Interviewer: We are talking about a minibinder for a 2Fe-2S iron-sulfur cluster-binding protein from Flavobacteriaceae, a kind of protein best known for carrying electrons. The sequence shown may be one domain of it.
Target sequence: MKKITIGESSFEFKKGTSMSDLYDFDTVIPFQCLKGRCGRCLVKTNYGDLGEITSKEKKLLKRLGFSIEEHRLLCQCTLEENSEVLPVLI
Starting binder sequence: WEKIRDRRYDLMESIPEEEEDEFFDENFLEEYKENIINEVRENPGESFETIARRILDRIEELKKQGDYKAYLNYLYAFTIVSRKYAQ

Modelled complex:
């Protein structure tokens, strides 16, 4: 089991679980499209491993002015190691 | 502000997925960013919320007209610039 911490809340999932599964949980992340298109699930990463980032996700983040070293679209992530994120409400 | 964000998210989701790279244009993006900043400067008596509604109305009209290049780049520019004024 791996842990995802979002602000002061934590959730445990199997390694490799899609973070879009958090849609059904009461988190501060305001998921909407779950397809990496709207940007509503944008987070800043503190530490961890949230899986591979696709070129599509990289393009959107860069076009909106975000560093792909510190930011992800959480709905496009998988939980590979214990990780911590904070929402970036845009 | 939450209603403005909801309108922006809906518009972002509506961008044609397969044609996104064709429509993105850094020159249009930068020009729209400057236009938004100038509109704020030119209207010091208006709240950014009022200005933002007007800009979103323009973006929605571009979508209705089928001008997807302007729509996408204006929406991205608005998303970037609005962070400066959001609470």
């Amino acid at each position: 089991m791996k842990k995802i911490t979002i602000g002061e809340s934590s959730f445990e999932f199997k390694k490799g679980t899609s973070m879009s599964d958090l849609y059904d949980f009461d988190t501060v992340i305001p998921f909407q499209c779950l397809k990496g298109r709207c940007g509503r699930c944008l987070v800043k990463t503190n530490y961890g491993d949230l899986g591979e980032i696709t070129s599509k996700e990289k393009k959107l983040l860069k076009r909106l002015g975000f560093s792909i070293e510190e930011h992800r679209l959480l709905c496009q992530c998988t939980l590979e190691e214990n990780s911590e994120v904070l929402p970036v409400l845009i | 502000w939450e209603k403005i964000r909801d309108r922006r998210y809906d518009l972002m989701e509506s961008i044609p997925e397969e044609e996104e790279d064709e429509f993105f244009d850094e020159n249009f993006l930068e020009e729209y960013k400057e236009n938004i900043i100038n509109e704020v400067r030119e209207n010091p008596g208006e709240s950014f919320e009022t200005i933002a509604r007007r800009i979103l109305d323009r973006i929605e009209e571009l979508k209705k007209q089928g001008d997807y290049k302007a729509y996408l780049n204006y929406l991205y520019a608005f998303t970037i610039v609005s962070r400066k004024y959001a609470q």
How does the starting design sit?

Designer: Two regions of the target meet the binder. One is loop surface: Pro30 to Arg40, Gly65 and Phe66, and the tail around Ile90. The other is a helix offering Lys56, Lys59, Leu60, Arg63 and Leu64. So the site is rich in positive charge, with greasy patches between.

The binder's first helix lies by the tail: Arg5, Arg8 and Tyr9 pack on the target's Ile90, and the side chains of Arg8 and Tyr9 also hydrogen-bond to its backbone. Asp6 forms a salt bridge with target Arg40. The following loop places Met12 and Glu13 near the cysteine loop. In helix 2, Glu17 and Asp21 pair with target lysines and Arg63, and Phe24 packs on Arg63 just after. The last helix brings Tyr76, Thr79 and Ile80 to Leu64, and Arg83 to Phe66 and Ile90.

Everything here, poses and verdicts alike, comes from computation; none of it has been measured.

Interviewer: The first variant is Y9F/F24R. What do those residues do beforehand?

Designer: Tyr9 packs on target Arg40 and Ile90 and hydrogen-bonds to the Ile90 backbone. Phe24 packs on target Arg63. The variant is predicted to bind far worse, so the starting design remains the reference. The model finds no dependable placement for it, so there are no new contacts to read. One plausible reason is charge: F24R puts a positive side chain where the target already has Arg63. Y9F also removes a hydroxyl, and the pair can't be separated.

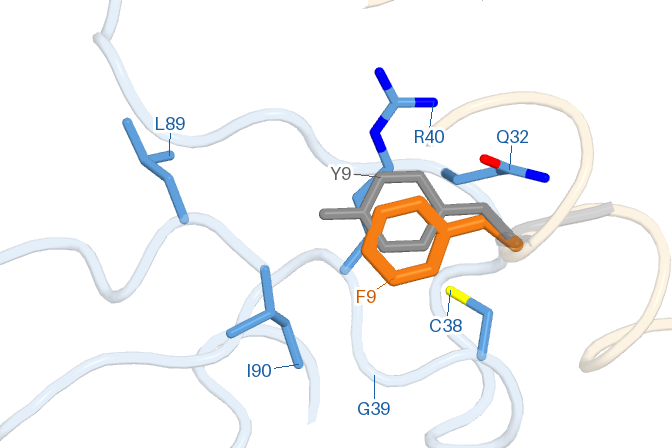
Y9F on the binder, with the old side chain in gray, the new one in orange and target residues Gln32, Cys38, Gly39, Arg40, Leu89 and Ile90 in blue. These views use one predicted model apiece and draw its polar contacts as dashes; the description keeps to bonds found in a majority of the models.

Interviewer: Next is E17M, in helix 2.

Designer: Glu17 packs on the target's Arg37 and Lys56 and forms a salt bridge with Lys56. The change is predicted to be neutral, and the reference stays. Met17 still packs on both target residues, while the binder's Glu20 gains a salt bridge with target Arg63. Perhaps methionine's long, flexible chain makes up in packing for the charge it lacks.

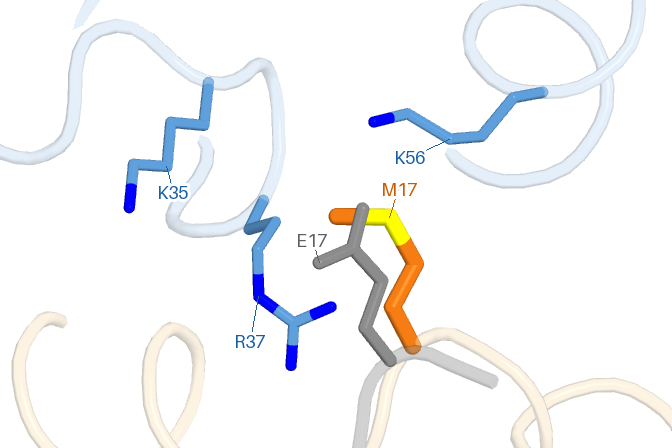
E17M on the binder, beside target residues Lys35, Arg37 and Lys56.

Interviewer: Then R8L/E13A, one change in the first helix and one in the loop after it.

Designer: Arg8 packs on target Ile90 and hydrogen-bonds to its backbone. Glu13 hydrogen-bonds to target Gln32, packs on Cys33, and uses its own backbone to hydrogen-bond to Arg37. Computed binding stays about level, so the reference is unchanged. Both new side chains make only slight contact: Leu8 with Ile90, Ala13 with the cysteine loop. The likely reading is that the lost polar contacts add little overall, though two changes together could also offset each other.

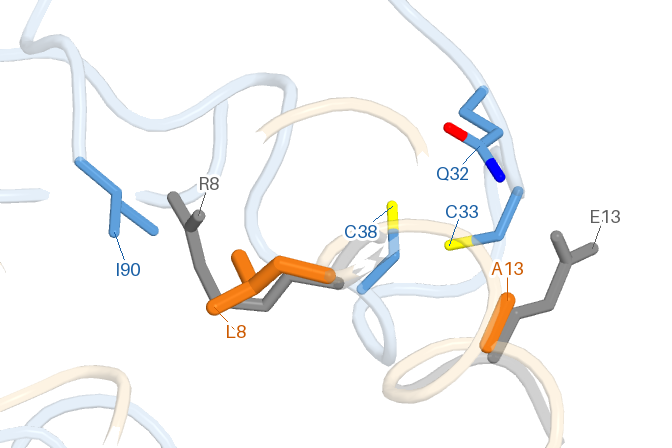
E13A and R8L on the binder, with target residues Gln32, Cys33, Cys38 and Ile90.

Interviewer: R8L appears again, now in R8L/F24Y.

Designer: Arg8 has the Ile90 contacts just described, and Phe24 packs on target Arg63. This variant scores above the reference and replaces it, so Leu8 and Tyr24 are carried forward. Leu8 only grazes Ile90, and Tyr24 keeps the packing on Arg63. Around them, Arg5 now hydrogen-bonds to the Ile90 backbone, Thr79 packs on Ile90, and Arg83 hydrogen-bonds to the Gly65 backbone; Tyr9 loses its hydrogen bond. Tyrosine may suit Arg63 by adding a polar group to an aromatic ring, but neither change is tested alone.

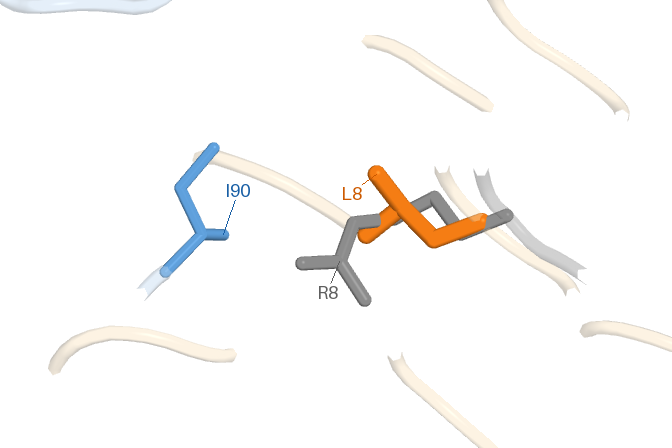
R8L on the binder, next to target residue Ile90.

Interviewer: From that new reference, T79S in the last helix.

Designer: Thr79 packs on the target's Leu64 and Ile90. Shortening it to serine is predicted to be neutral, and the reference holds. Ser79 has only a light touch on Leu64, and Arg83 loses its hydrogen bond to the Gly65 backbone. Serine is smaller and less greasy, which fits the thinner contact, but the contacts don't explain why the overall prediction barely moves.

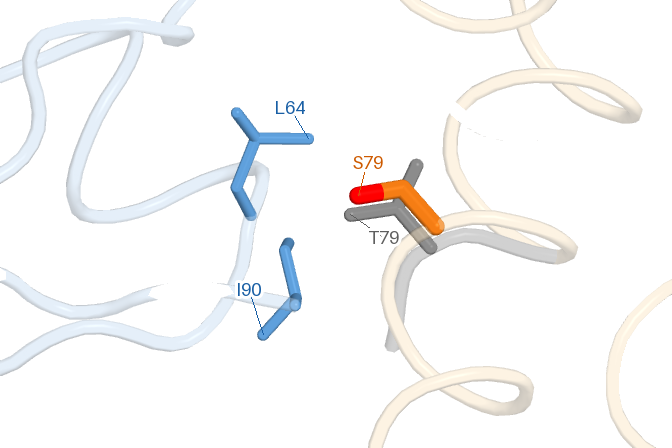
T79S on the binder, facing target residues Leu64 and Ile90.

Interviewer: E20A comes next, in helix 2.

Designer: Glu20 makes only marginal contact with target Arg63 in this reference. The variant is predicted to perform about the same, so nothing is carried forward. Ala20 is equally marginal. Nearby, Glu17 loses its packing on Arg37 and its salt bridge with Lys56, and Asp21 no longer packs on Lys59. A side chain that does little at the interface probably costs little to trim.

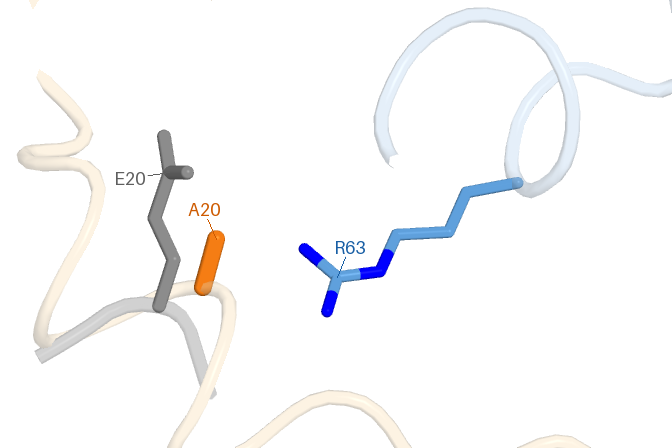
E20A on the binder, near target residue Arg63.

Interviewer: F28A/Y85F changes helix 3 and the end of helix 5. Do those residues meet the target?

Designer: Neither has a steady target contact. The outcome is neutral, and the reference stays. Ala28 and Phe85 don't reach the target either, though Leu8 now packs on Ile90. Distance from the interface is the simplest explanation.

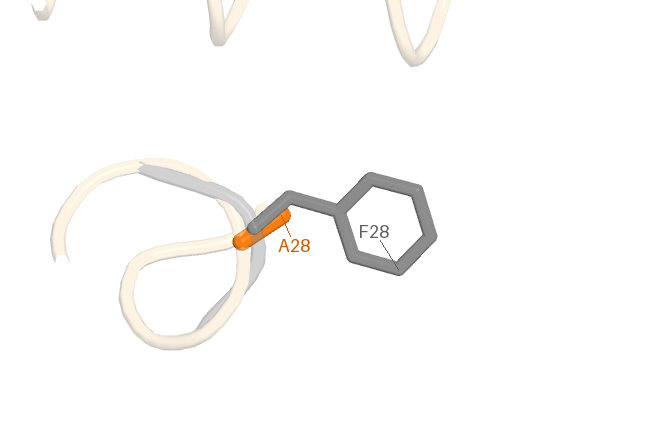
F28A on the binder, with no target residue close enough to be drawn.

Interviewer: Now E13A/Y76W.

Designer: Glu13 still holds target Gln32, Cys33 and Arg37, as at the start. Tyr76 packs on the target's Leu60, Arg63 and Leu64. The pair is predicted to diminish binding, so the reference is kept. Trp76 packs on Arg63 alone, and Ala13 barely meets the cysteine loop. Thr79 also stops packing on Ile90, though Glu20 gains a salt bridge with Arg63. Tryptophan may be too bulky to keep the leucine contacts. E13A is neutral alongside R8L, which points toward Trp76 without proving it.

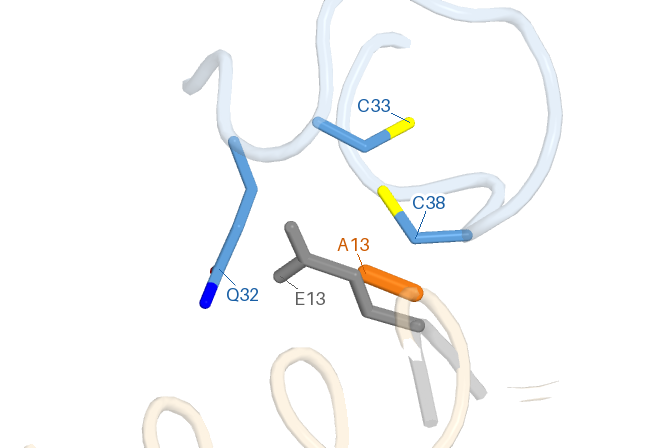
E13A on the binder, with target residues Gln32, Cys33 and Cys38.

Interviewer: The same tyrosine is changed alone in Y76F.

Designer: It starts from the same packing on target Leu60, Arg63 and Leu64. Phenylalanine is predicted to bind about as well, and the reference doesn't change. Phe76 packs on all three residues. Elsewhere, Glu20 gains contacts with Arg63, while Arg5 and Arg83 lose their hydrogen bonds to the target backbone. The aromatic ring seems to be what counts here, with the hydroxyl dispensable.

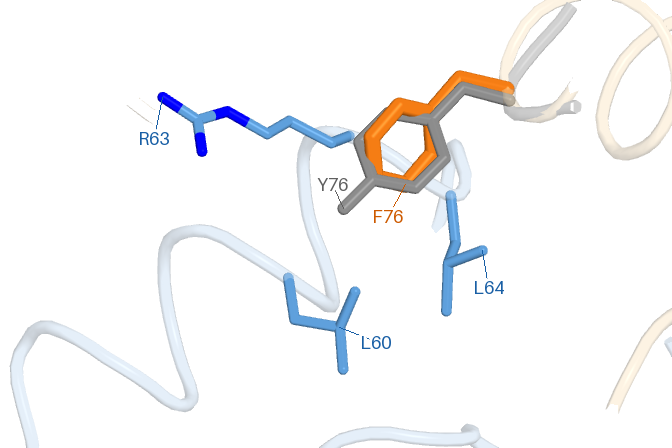
Y76F on the binder, packed near target residues Leu60, Arg63 and Leu64.

Interviewer: R5Y/P16Y puts in two tyrosines.

Designer: Arg5 hydrogen-bonds to the backbone of target Ile90; Pro16 has no steady target contact. Computed binding goes down sharply, and the reference stays. The model gives no trustworthy pose, so the new contacts are unknown. Tyrosine lacks arginine's charge and long, flexible chain, which may matter at position 5, but P16Y could be just as responsible.

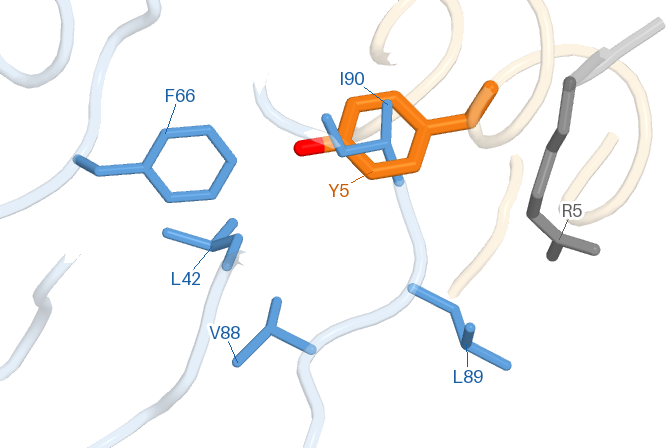
R5Y laid onto the earlier design's pose, with target residues Leu42, Phe66, Val88, Leu89 and Ile90.

Interviewer: D6L removes an acid from the first helix.

Designer: Asp6 forms a salt bridge with target Arg40. Even so, the change is predicted to be neutral, and Asp6 remains in the reference. Leu6 scarcely meets Arg40, while Leu8 gains packing on Ile90. That extra greasy contact may offset the lost charge pair.

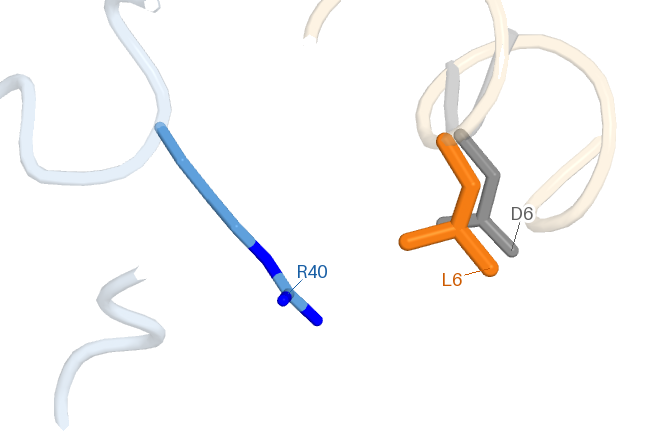
D6L on the binder, near target residue Arg40.

Interviewer: E13P/T79I combines the loop after helix 1 with the last helix.

Designer: Glu13 has its contacts with Gln32, Cys33 and Arg37, and Thr79 packs on Leu64 and Ile90, all on the target. The variant is predicted to boost binding and becomes the reference, carrying Pro13 and Ile79 forward. Pro13 only skims Arg37, and Ile79 packs on Leu64. Tyr9 recovers its hydrogen bond to the Ile90 backbone, Met12 packs on Ile90, and Asp10 takes up a salt bridge with Arg40 as Asp6 loses its own. Isoleucine is greasier than threonine, which should suit Leu64, but the gain belongs to the pair.

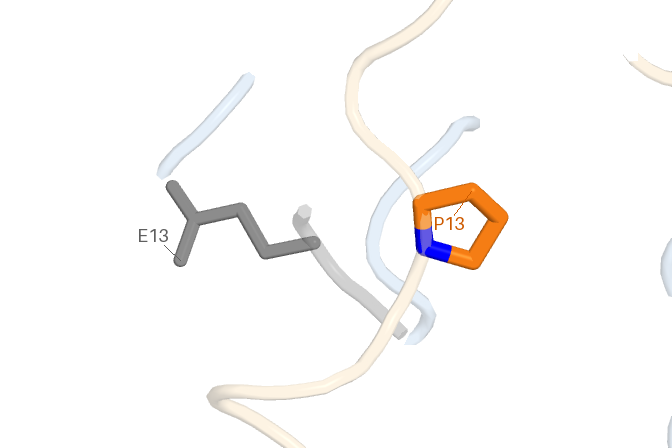
E13P, with the old binder laid onto the new pose and no target residue close enough to be drawn.

Interviewer: Position 20 returns, this time as E20N.

Designer: In the current reference, Glu20 forms salt bridges with target Arg37 and Arg63. The variant is predicted to bind better, so Asn20 enters the reference. It swaps those salt bridges for a hydrogen bond to Arg63. Arg5 now packs on Ile90, Tyr9 on Pro30 and Met12 on Gly39, though Met12 leaves Cys38 and Leu64. Asparagine is shorter and uncharged but still polar, so it can keep hold of Arg63. Why that beats two salt bridges isn't clear from the contacts.

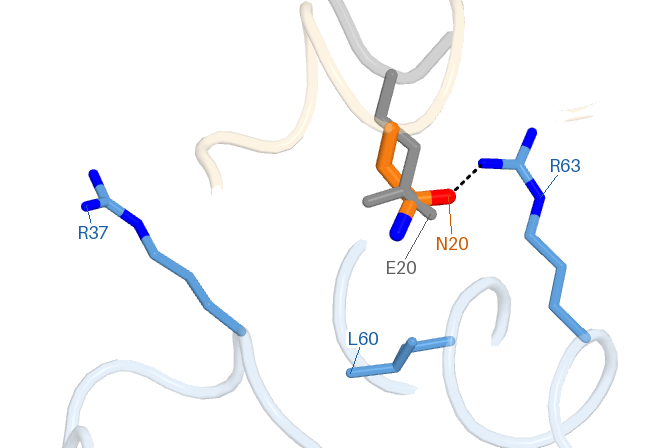
E20N on the binder, near target residues Arg37, Leu60 and Arg63.

Interviewer: Next, L8I/Y24W, at two positions already changed.

Designer: Leu8 now packs on target Ile90, and Tyr24 on Arg63. The variant scores far below the reference, which stands. Ile8 only brushes Ile90; Trp24 still packs on Arg63. Tyr9 loses Pro30, and Met12 moves off Gly39 and Arg40 to Cys38 and Leu64. Isoleucine's different shape may fit less well against Ile90, but Trp24 may share the blame.

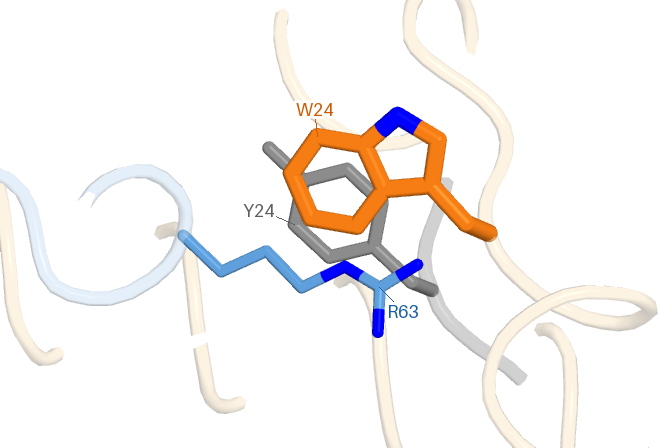
Y24W on the binder, beside target residue Arg63.

Interviewer: D21E keeps the charge and lengthens the side chain.

Designer: Asp21 forms salt bridges with the target's Lys59 and Arg63. The longer acid is predicted to be deleterious, so Asp21 stays. Glu21 keeps both salt bridges and even packs on Lys59, so the listed contacts don't explain the drop. Size is the obvious difference, and the shorter acid may simply fit better.

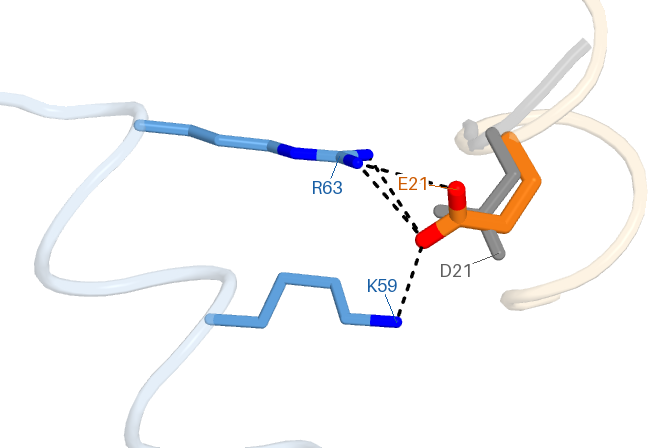
D21E on the binder, facing target residues Lys59 and Arg63.

Interviewer: S14Q/I79L pairs a loop change with one in the last helix.

Designer: Ser14 lightly touches target Gln32, Cys33, Arg37 and Cys38, while Ile79 packs on Ile90. The pair is predicted to bind far worse, and the reference is kept. Yet Gln14 packs on Gln32 and Cys33, and Leu79 still packs on Ile90. Met12 loses Arg40, and Ile80 loses Leu64. Gln14 may be too large for its spot, but the contacts don't settle it.

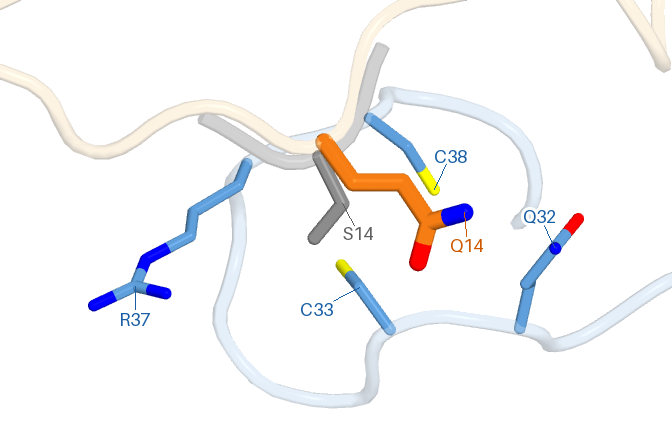
S14Q on the binder, near target residues Gln32, Cys33, Arg37 and Cys38.

Interviewer: And P16M/I79V?

Designer: Pro16 now packs on target Arg37, and Ile79 on Ile90. Computed binding drops by a large margin, leaving the reference in place. Met16 has no steady contact, whereas Val79 packs on both Leu64 and Ile90. Arg5 loses Ile90, and Tyr9 loses Pro30. The missing Arg37 contact makes P16M a suspect, but nothing isolates it.

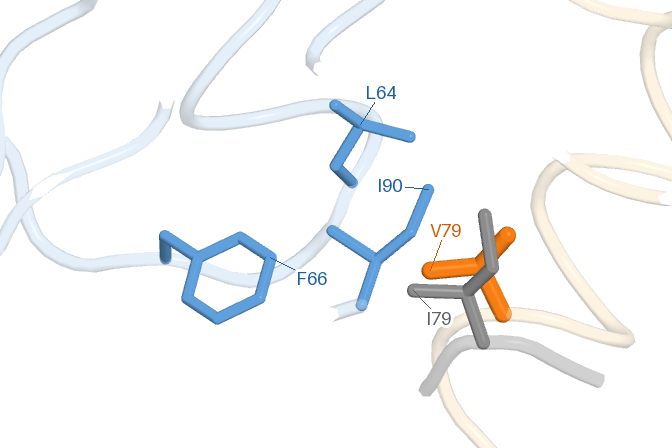
I79V on the binder, with target residues Leu64, Phe66 and Ile90.

Interviewer: Y9L/Y76L replaces two tyrosines with leucine.

Designer: Tyr9 packs on target Pro30, Arg40 and Ile90 and hydrogen-bonds to the Ile90 backbone. Tyr76 packs on Arg63 and Leu64. The variant is predicted to be strongly deleterious, and both tyrosines stay. No reliable pose emerges. Leucine has neither an aromatic ring nor a hydroxyl, so both sites lose chemistry they were using; their separate shares are unknown.

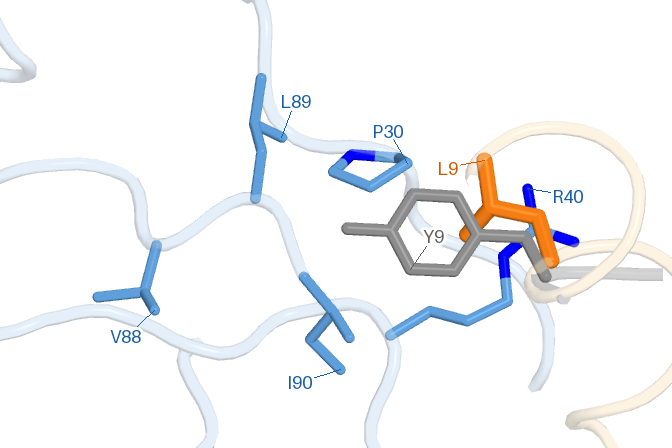
Y9L laid onto the earlier design's pose, with target residues Pro30, Arg40, Val88, Leu89 and Ile90.

Interviewer: Finally, Y24M/R83Y.

Designer: Tyr24 packs on target Arg63. Arg83 hydrogen-bonds to the Gly65 backbone and packs on Phe66. This one scores far below the reference, which is therefore the last one standing. Again the model commits to no pose. Methionine gives up the ring beside Arg63, and tyrosine gives up the charge and reach of Arg83; either could matter.

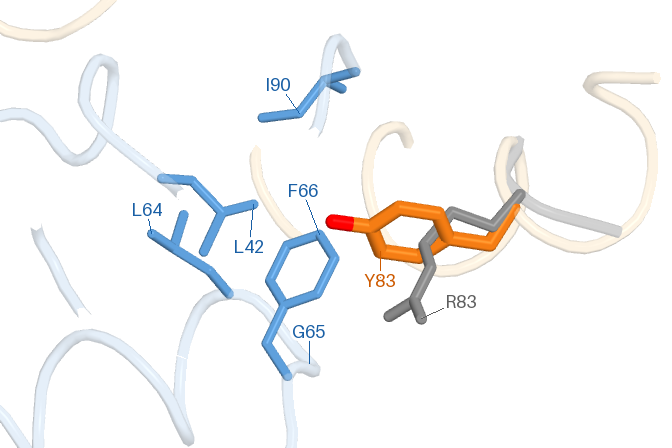
R83Y laid onto the earlier design's pose, with target residues Leu42, Leu64, Gly65, Phe66 and Ile90.

Interviewer: So which design comes out best overall?

Designer: The one carrying R8L/E13P/E20N/F24Y/T79I, which is predicted to bind far better than the starting design, with a confidently modelled interface.
Final binder sequence: WEKIRDRLYDLMPSIPEEENDEFYDENFLEEYKENIINEVRENPGESFETIARRILDRIEELKKQGDYKAYLNYLYAFIIVSRKYAQ

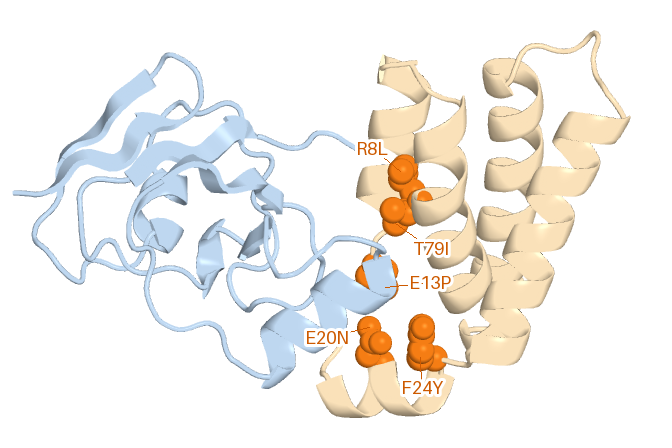
The whole final complex, with the target in pale blue, the binder in pale orange and the side chains that differ from the start as orange spheres.

Interviewer: What does this target want from a binder?

Designer: The predictions favor a greasy, partly aromatic grip on the tail, and acids or polar groups facing the basic helix.

At the tail, Tyr9 is central: it packs on Pro30, Arg40 and Ile90 and hydrogen-bonds to the Ile90 backbone. Both variants that change it fall far behind, though each has a second change. Leu8 and Ile79 add greasy contact with Ile90. Leucine or valine at 79 appears only in poor pairs, so the preference for isoleucine is tentative; serine in place of the earlier threonine is neutral. Arg5 and Arg83 look worth keeping as long, positive side chains that reach the tail, Gly65 and Phe66, again on evidence from pairs.

Against the helix, position 21 wants a short acid, since aspartate scores above glutamate in a clean comparison. Asparagine at 20 is favored over glutamate, also on its own. Position 76 needs an aromatic ring: tyrosine and phenylalanine are predicted to be equivalent, while tryptophan and leucine occur only in losing pairs. Tyrosine at 24 sits well on Arg63; arginine, methionine and tryptophan there all come in variants that score far below.

Some contacts matter less than they look. Changing Asp6 or Glu17 alone is neutral despite their salt bridges, and Glu13 can give way to proline in a winning pair. So a salt bridge on a list is no guarantee of predicted gain.

What to avoid, then, is added positive charge beside Arg63, loss of the aromatic rings at 9 and 76, and, more tentatively, bulkier side chains at 14 and 16 near the cysteine loop.